# Design review: a minibinder against an LprI-like domain protein

The target was the lysozyme inhibitor LprI-like N-terminal domain-containing protein from Kaistia.

Target sequence: MRPILAGLLLLAAGALSTPAQAQTVSEAPDPIDTALAECLGKPETSTSPAMIACFDTARAAWEKEMAAAFFALSASLDAQSRALLRGSQKQWEGFMSSEQRFQAVRRASAQGAKLSVTFARENAELVKQRVLALRNYRGI

Starting minibinder: SFLRIMKEDLRLFKRRMRELLAEKSAAARRSGSEAAARAVRQLRRQVKAVRKHMKEEIKETEEENRAQ

Predicted structure:
Amino acid sequence: MRPILAGLLLLAAGALSTPAQAQTVSEAPDPIDTALAECLGKPETSTSPAMIACFDTARAAWEKEMAAAFFALSASLDAQSRALLRGSQKQWEGFMSSEQRFQAVRRASAQGAKLSVTFARENAELVKQRVLALRNYRGI
Amino acid sequence: SFLRIMKEDLRLFKRRMRELLAEKSAAARRSGSEAAARAVRQLRRQVKAVRKHMKEEIKETEEENRAQ
């Protein structure tokens, strides 16, 4: 998906929706969530490696949306706020790196095979939540 | 790293916008419409502004990463 133009177009369309349809739309799955659900629902996706691949694909898609959300937000900010946003994003990236190192140790343990699916799901969710936060800041 | 993702987004943006501008420019020429030509010029200015912003944020992020 495209970074700034896709984000800018989504903002304009969303801003003109009525309140009732906006609540209904907010419950409707994002295209990334829909693609994830379709991936997980395939008969061949009954194994742990196949499920992990579904979540990793979703996480990568959310990472691209994170860059788009970051650029869209930063375009609306003054220089001081942009610098604070870059610092916030750097700290979030540091958190994610530390989380990956912790997960690697846990995957190497006796419980590792079971944990791998859980970690893939949680990582996709962590990136999604960062995207939603960045998008939300534009509305305030 | 987030910096690598930012740079990939800029590369994809440049490629996709080059393709879009070529398509819209060709369509405007076929139509002969001055309104279509103005729309293409407006789009080109918007693309340039977005590209400039993305480059600046990437540069600032690189500088902050080096500054420790």

All structures and binding outcomes described here were predicted by computation, and none was measured.

## 1. R16E and E60I

Together, R16E in the binder's first helix and E60I in its second were predicted to boost binding greatly. Arg16 had sat near the like charge of target Arg2, with which Glu16 formed a salt bridge. Ile60 gave up a salt bridge to target Arg86 but still packed against it. Relief of charge repulsion may have helped, though neither substitution was tested alone. Both were carried forward.

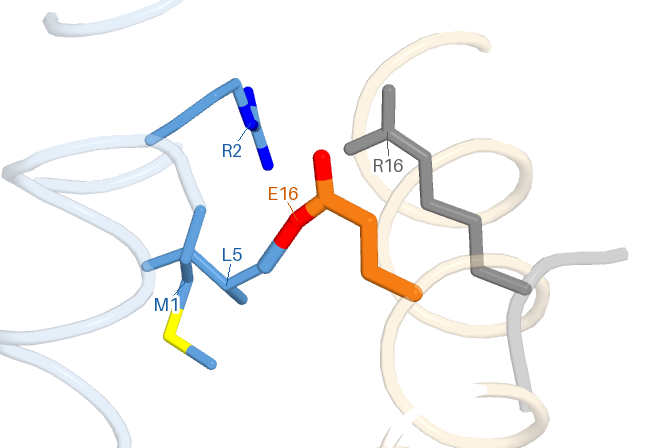
R16E, with the old side chain in gray, the new one in orange, and target Met1, Arg2 and Leu5 in blue. Throughout, dashed lines are the polar contacts of just the one model drawn; the description keeps to bonds found in a majority of the models.

## 2. F2L and M54I

The mutant combining F2L and M54I scored far below the best design so far. Binder Phe2 had nestled among target Met66, Ala67, Phe70, Gln89 and Glu93, while binder Met54 lay against target Phe71. The model could not place the mutant reliably, and this pair alone did not show which substitution was responsible.

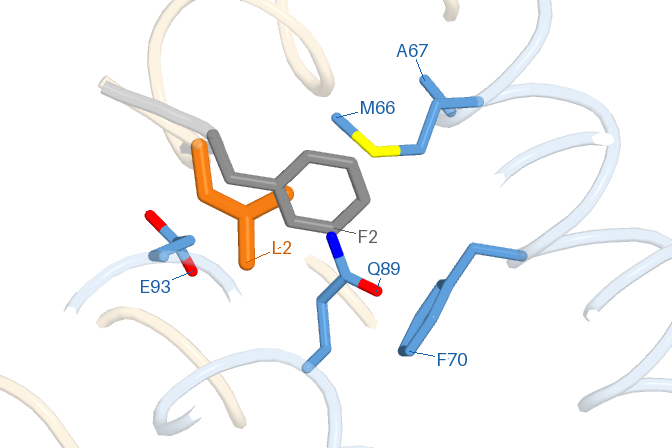
F2L superimposed on the earlier pose, beside target Met66, Ala67, Phe70, Gln89 and Glu93.

## 3. I5R and M6F

Pairing I5R with M6F in the first helix was computed to be highly unfavorable. Ile5 had contacted target Glu63, and Met6 the target's Phe70 and Phe71. No dependable pose emerged. A rigid ring might crowd those aromatic residues, but its effect could not be separated from the arginine's.

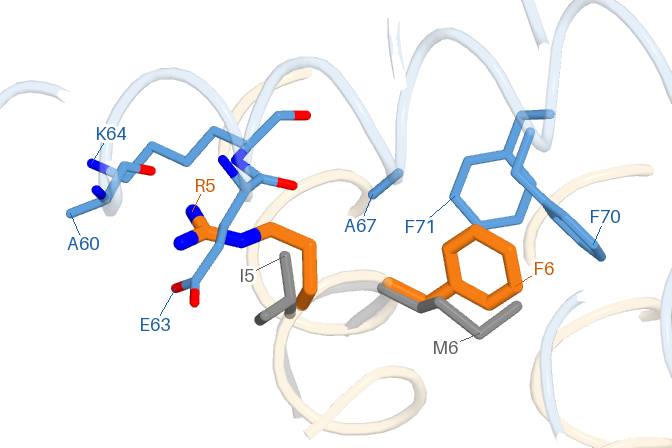
I5R and M6F overlaid on the earlier pose, near target Glu63, Lys64, Phe70 and Phe71.

## 4. E16Q

With E16Q, the binder was more likely to bind, by the model. The salt bridge to target Arg2 gave way to a glancing contact, and binder Leu12 also lost its packing on that arginine. These losses did not explain the gain, though they suggested that the bridge was dispensable. Gln16 was carried forward.

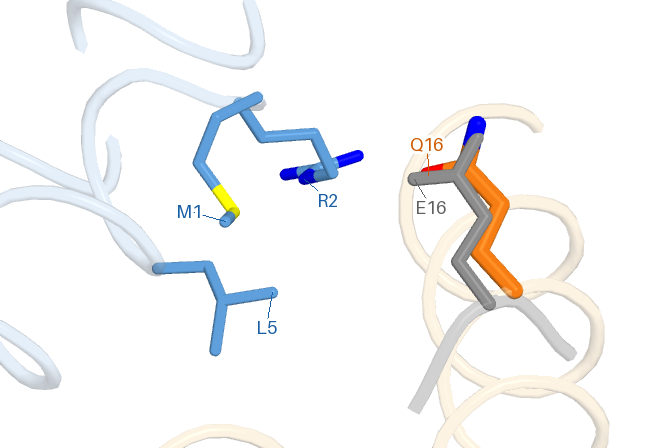
E16Q beside target Met1, Arg2 and Leu5.

## 5. H53R

H53R, in the second helix, was predicted to diminish binding. His53 had hydrogen-bonded to target Ser74 and the backbone of target Phe71 and Ala75, while packing against Ser74 and Ala75. Arg53 held no stable contact, and binder Glu57 lost its salt bridge to target Arg82 despite gaining some packing. Arginine was probably too long to reproduce the compact ring's hydrogen bonds.

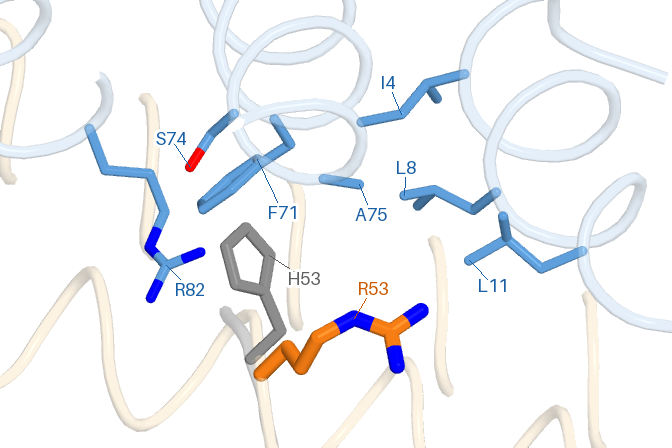
H53R with target Phe71, Ser74, Ala75 and Arg82.

## 6. M54V

The M54V mutant scored about level with the best design so far and was not kept. Valine preserved the contact with target Phe71, suggesting that a smaller hydrophobic side chain sufficed. Binder Asp9 meanwhile traded target Ala67 and Phe71 for Ile4, Lys64 and the backbone of Ala68.

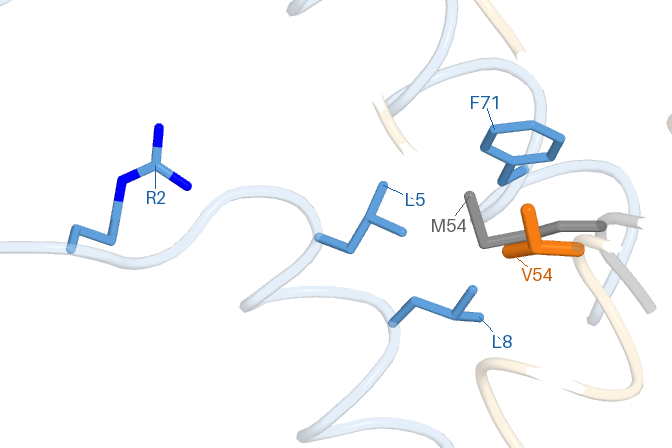
M54V near target Leu5, Leu8 and Phe71.

## 7. N65Y

Near the binder's C-terminus, N65Y was computed to be unfavorable. Asn65 had hydrogen-bonded to target Lys90, whereas Tyr65 bonded to target Glu93. The short amide and its lysine partner apparently suited this polar spot better.

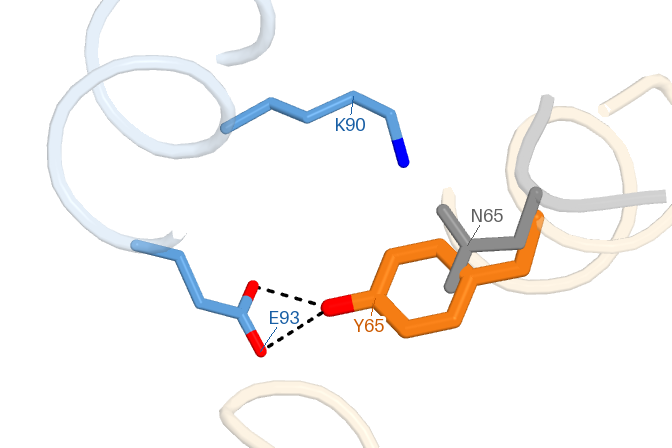
N65Y alongside target Lys90 and Glu93.

## 8. M17G

M17G left the binder less likely to bind, by the model. Met17 had rested on Leu5 in a target loop, which glycine scarcely reached, although binder Phe13 gained contact with target Leu9. Removing the side chain probably cost hydrophobic packing, and glycine may also have loosened the first helix.

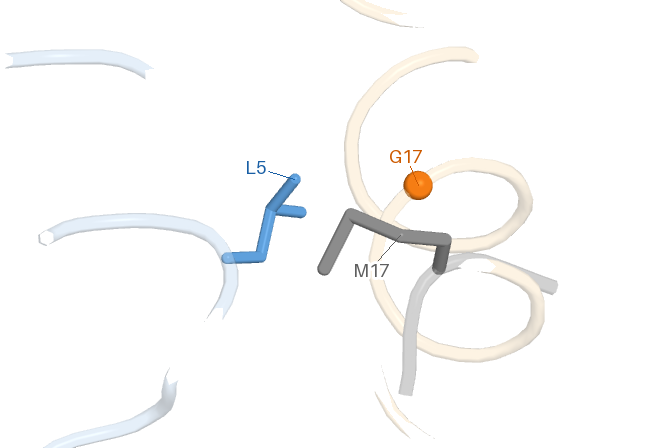
M17G next to target Leu5.

## 9. F2L

On its own, F2L was predicted to diminish binding sharply. Phe2 had fitted against target Met66, Ala67, Phe70, Gln89 and Glu93, with a backbone hydrogen bond to Glu93, but the mutant had no reliable placement. Hydrophobicity without the broad ring seemed insufficient. This substitution could therefore account for mutant 2's result, leaving the effect of M54I unknown.

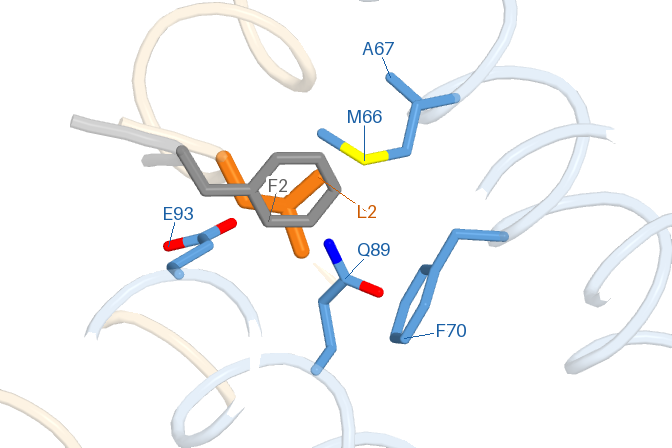
F2L among target Met66, Ala67, Phe70, Gln89 and Glu93.

## 10. M54W and T61N

The second-helix substitutions M54W and T61N together scored far below the best design so far. Met54 had packed against target Phe71, while Thr61 only grazed target Arg86. The mutant's pose was uncertain. Crowding by tryptophan would fit the tolerance of valine at position 54, but Asn61 could also have contributed.

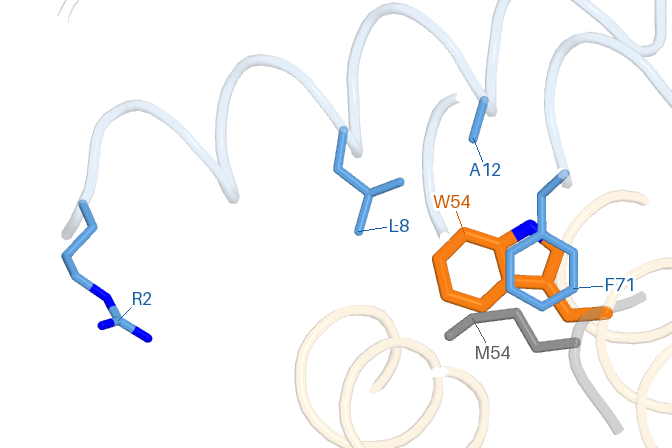
M54W near target Leu8, Ala12 and Phe71.

## 11. M17L

M17L was computed to be unfavorable. Leu17 kept the contact with target Leu5 and added target Leu9, while binder Phe13 and Met54 both reached target Leu8. The added packing did not explain the decline.

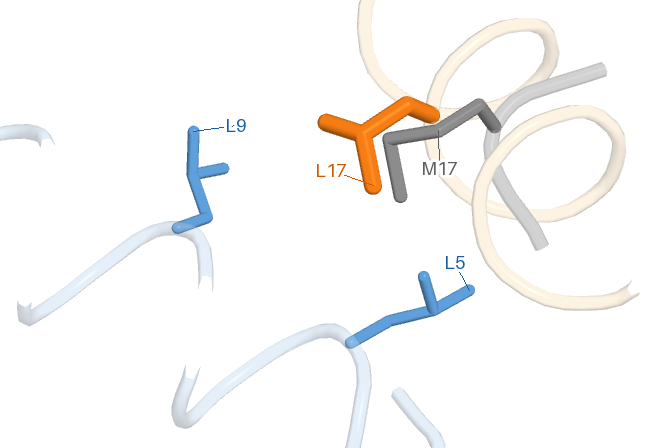
M17L beside target Leu5 and Leu9.

## 12. F2Q

By the model, the F2Q mutant was far less likely to bind. Gln2 hydrogen-bonded to target Gln89 and still touched Glu93, but lost target Met66, Ala67 and Phe70, along with the backbone hydrogen bond. The binder shifted, its Ile5 meeting target Lys64 and its Asp9 leaving target Ala67 and Phe71. An amide apparently served the polar side of this site while neglecting the hydrophobic side.

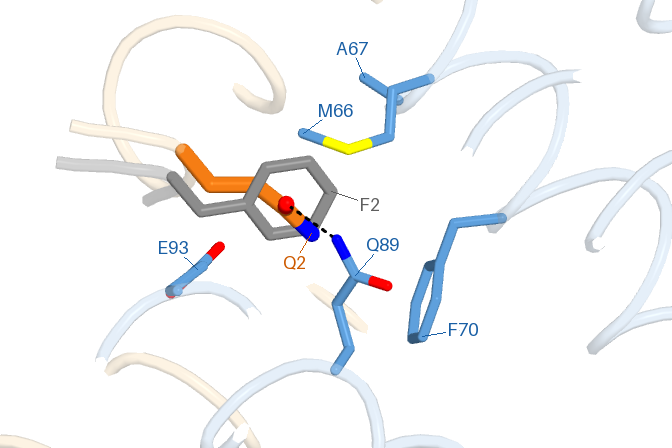
F2Q with target Met66, Ala67, Phe70, Gln89 and Glu93.

## 13. Q46V

Predicted binding was essentially unchanged by Q46V, which was not retained. Gln46, in the second helix, had only brushed target Leu8, Leu9 and Ala12, and valine made no lasting contact. The position appeared peripheral.

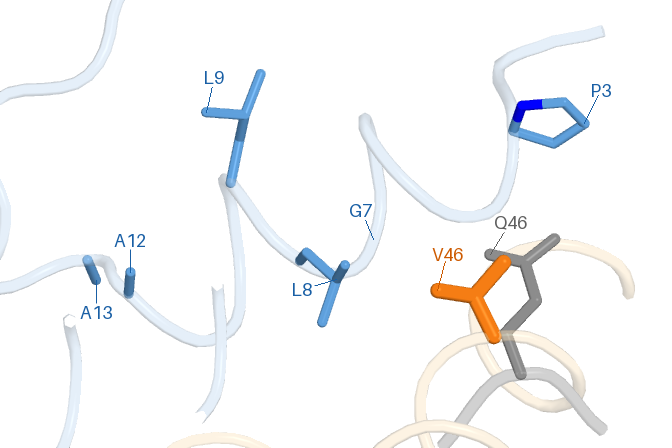
Q46V near target Leu8, Leu9 and Ala12.

## 14. E57W

E57W was predicted to diminish binding severely. From the second helix, Glu57 had formed salt bridges with target Arg82 and Arg86 while lying against target Phe71. The model found no convincing arrangement for the mutant, plausibly because tryptophan removed the complementary charge and added bulk.

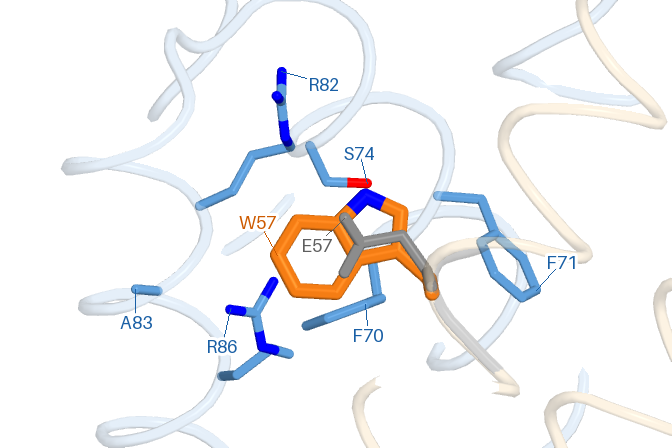
E57W superimposed on the earlier pose, with target Phe71, Ser74, Arg82 and Arg86.

## 15. T61Q

The T61Q mutant scored below the best design so far. A faint contact with target Arg86 became an equally faint one with target Lys90. Binder Glu57 gained packing on target Phe70, and binder Phe2 lost its backbone hydrogen bond to target Glu93. These small changes offered no firm explanation.

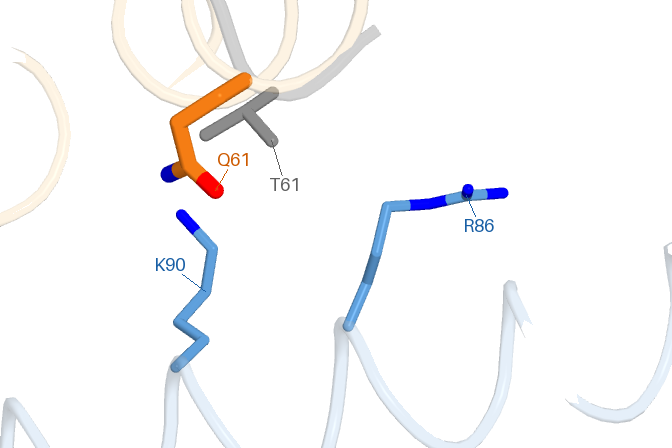
T61Q beside target Arg86 and Lys90.

## 16. E64I

E64I was computed to be roughly neutral and was not kept. Ile64 retained packing against target Arg86 without the salt bridge, so that charge pair seemed optional. Binder Phe2 and Glu57 changed contacts just as in mutant 15, which argued against blaming that result on the lost hydrogen bond alone.

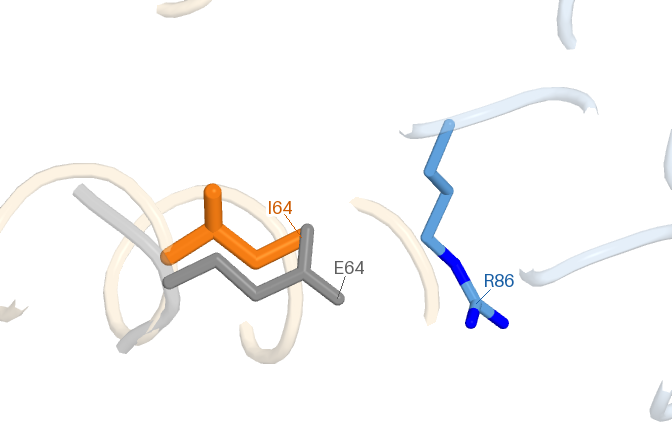
E64I next to target Arg86.

## 17. F2K

The F2K mutant scored far below the best design so far. It yielded no trustworthy pose. Lysine put a flexible, charged chain where the ring had met target Met66, Ala67 and Phe70, presumably a poor match for that nonpolar surface.

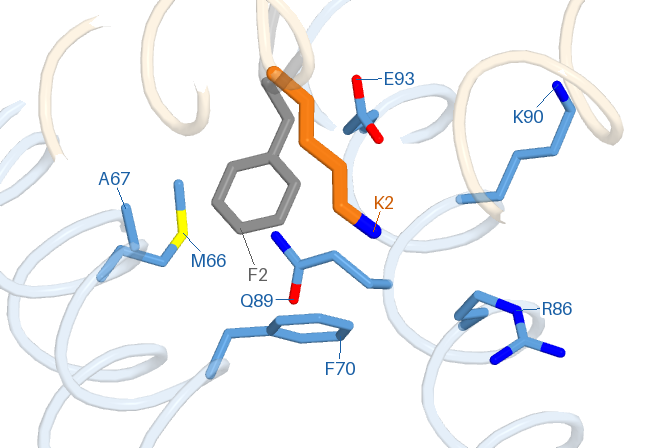
F2K overlaid on the earlier pose, among target Met66, Ala67, Phe70, Gln89 and Glu93.

## 18. D9V

D9V, in the first helix, was predicted to boost binding. Asp9 had formed a salt bridge with target Arg2 while lying against target Ala67 and Phe71. Valine lost the bridge, kept the packing and added target Lys64. As the pose shifted, binder Glu8 formed a salt bridge with that lysine, and binder Phe13 and Met17 reached target Leu8 and Leu9, respectively. A nonpolar side chain probably suited the alanine and phenylalanine better than a carboxylate did. Val9 was kept.

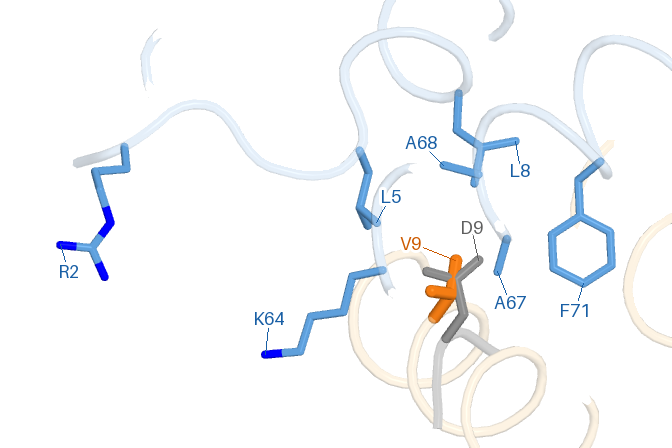
D9V with target Arg2, Lys64, Ala67 and Phe71.

## The final design

Mutant 18 was the best overall. It differed from the starting minibinder by D9V, R16Q and E60I, scored far above it, and had a confidently predicted interface.

Final sequence: SFLRIMKEVLRLFKRQMRELLAEKSAAARRSGSEAAARAVRQLRRQVKAVRKHMKEEIKITEEENRAQ

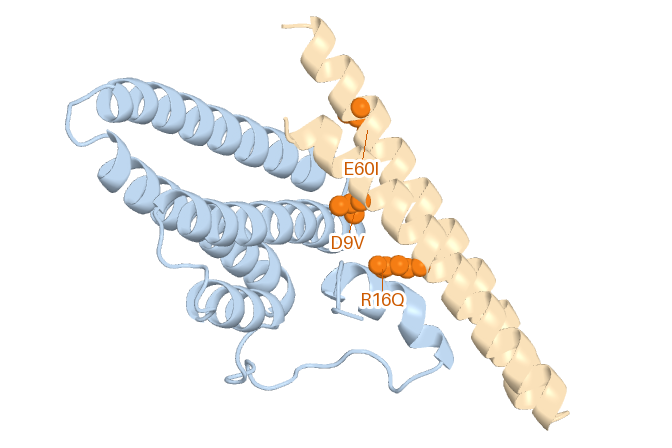
The whole final complex, with the target in pale blue, the binder in pale orange, and the side chains changed from the start as orange spheres.

## What this target wants from a binder

The predictions favored a hydrophobic face against target Ala67, Phe70 and Phe71, anchored by binder Phe2. Leucine, glutamine and lysine were all highly unfavorable replacements for that ring. Binder Met6, Val9, Met54 and Ile58 completed the face, with valine preferred to aspartate at position 9 and tolerated at position 54. Near the target's N-terminal leucines, binder position 17 favored methionine over glycine or leucine.

Among the binder's polar residues, the model preferred His53 for hydrogen bonds around target Ser74, Glu57 opposite target Arg82 and Arg86, and Asn65 beside target Lys90. Larger replacements at these positions, or glutamine for binder Thr61, were predicted to diminish binding. The pairs I5R with M6F and M54W with T61N were also disfavored, although their individual effects remained unresolved.

Not every salt bridge helped. Binder position 16 favored neutral glutamine over glutamate, and isoleucine was accommodated at positions 60 and 64. Overall, the predictions favored keeping Phe2, His53 and Glu57 on the binder while placing a nonpolar side chain at position 9.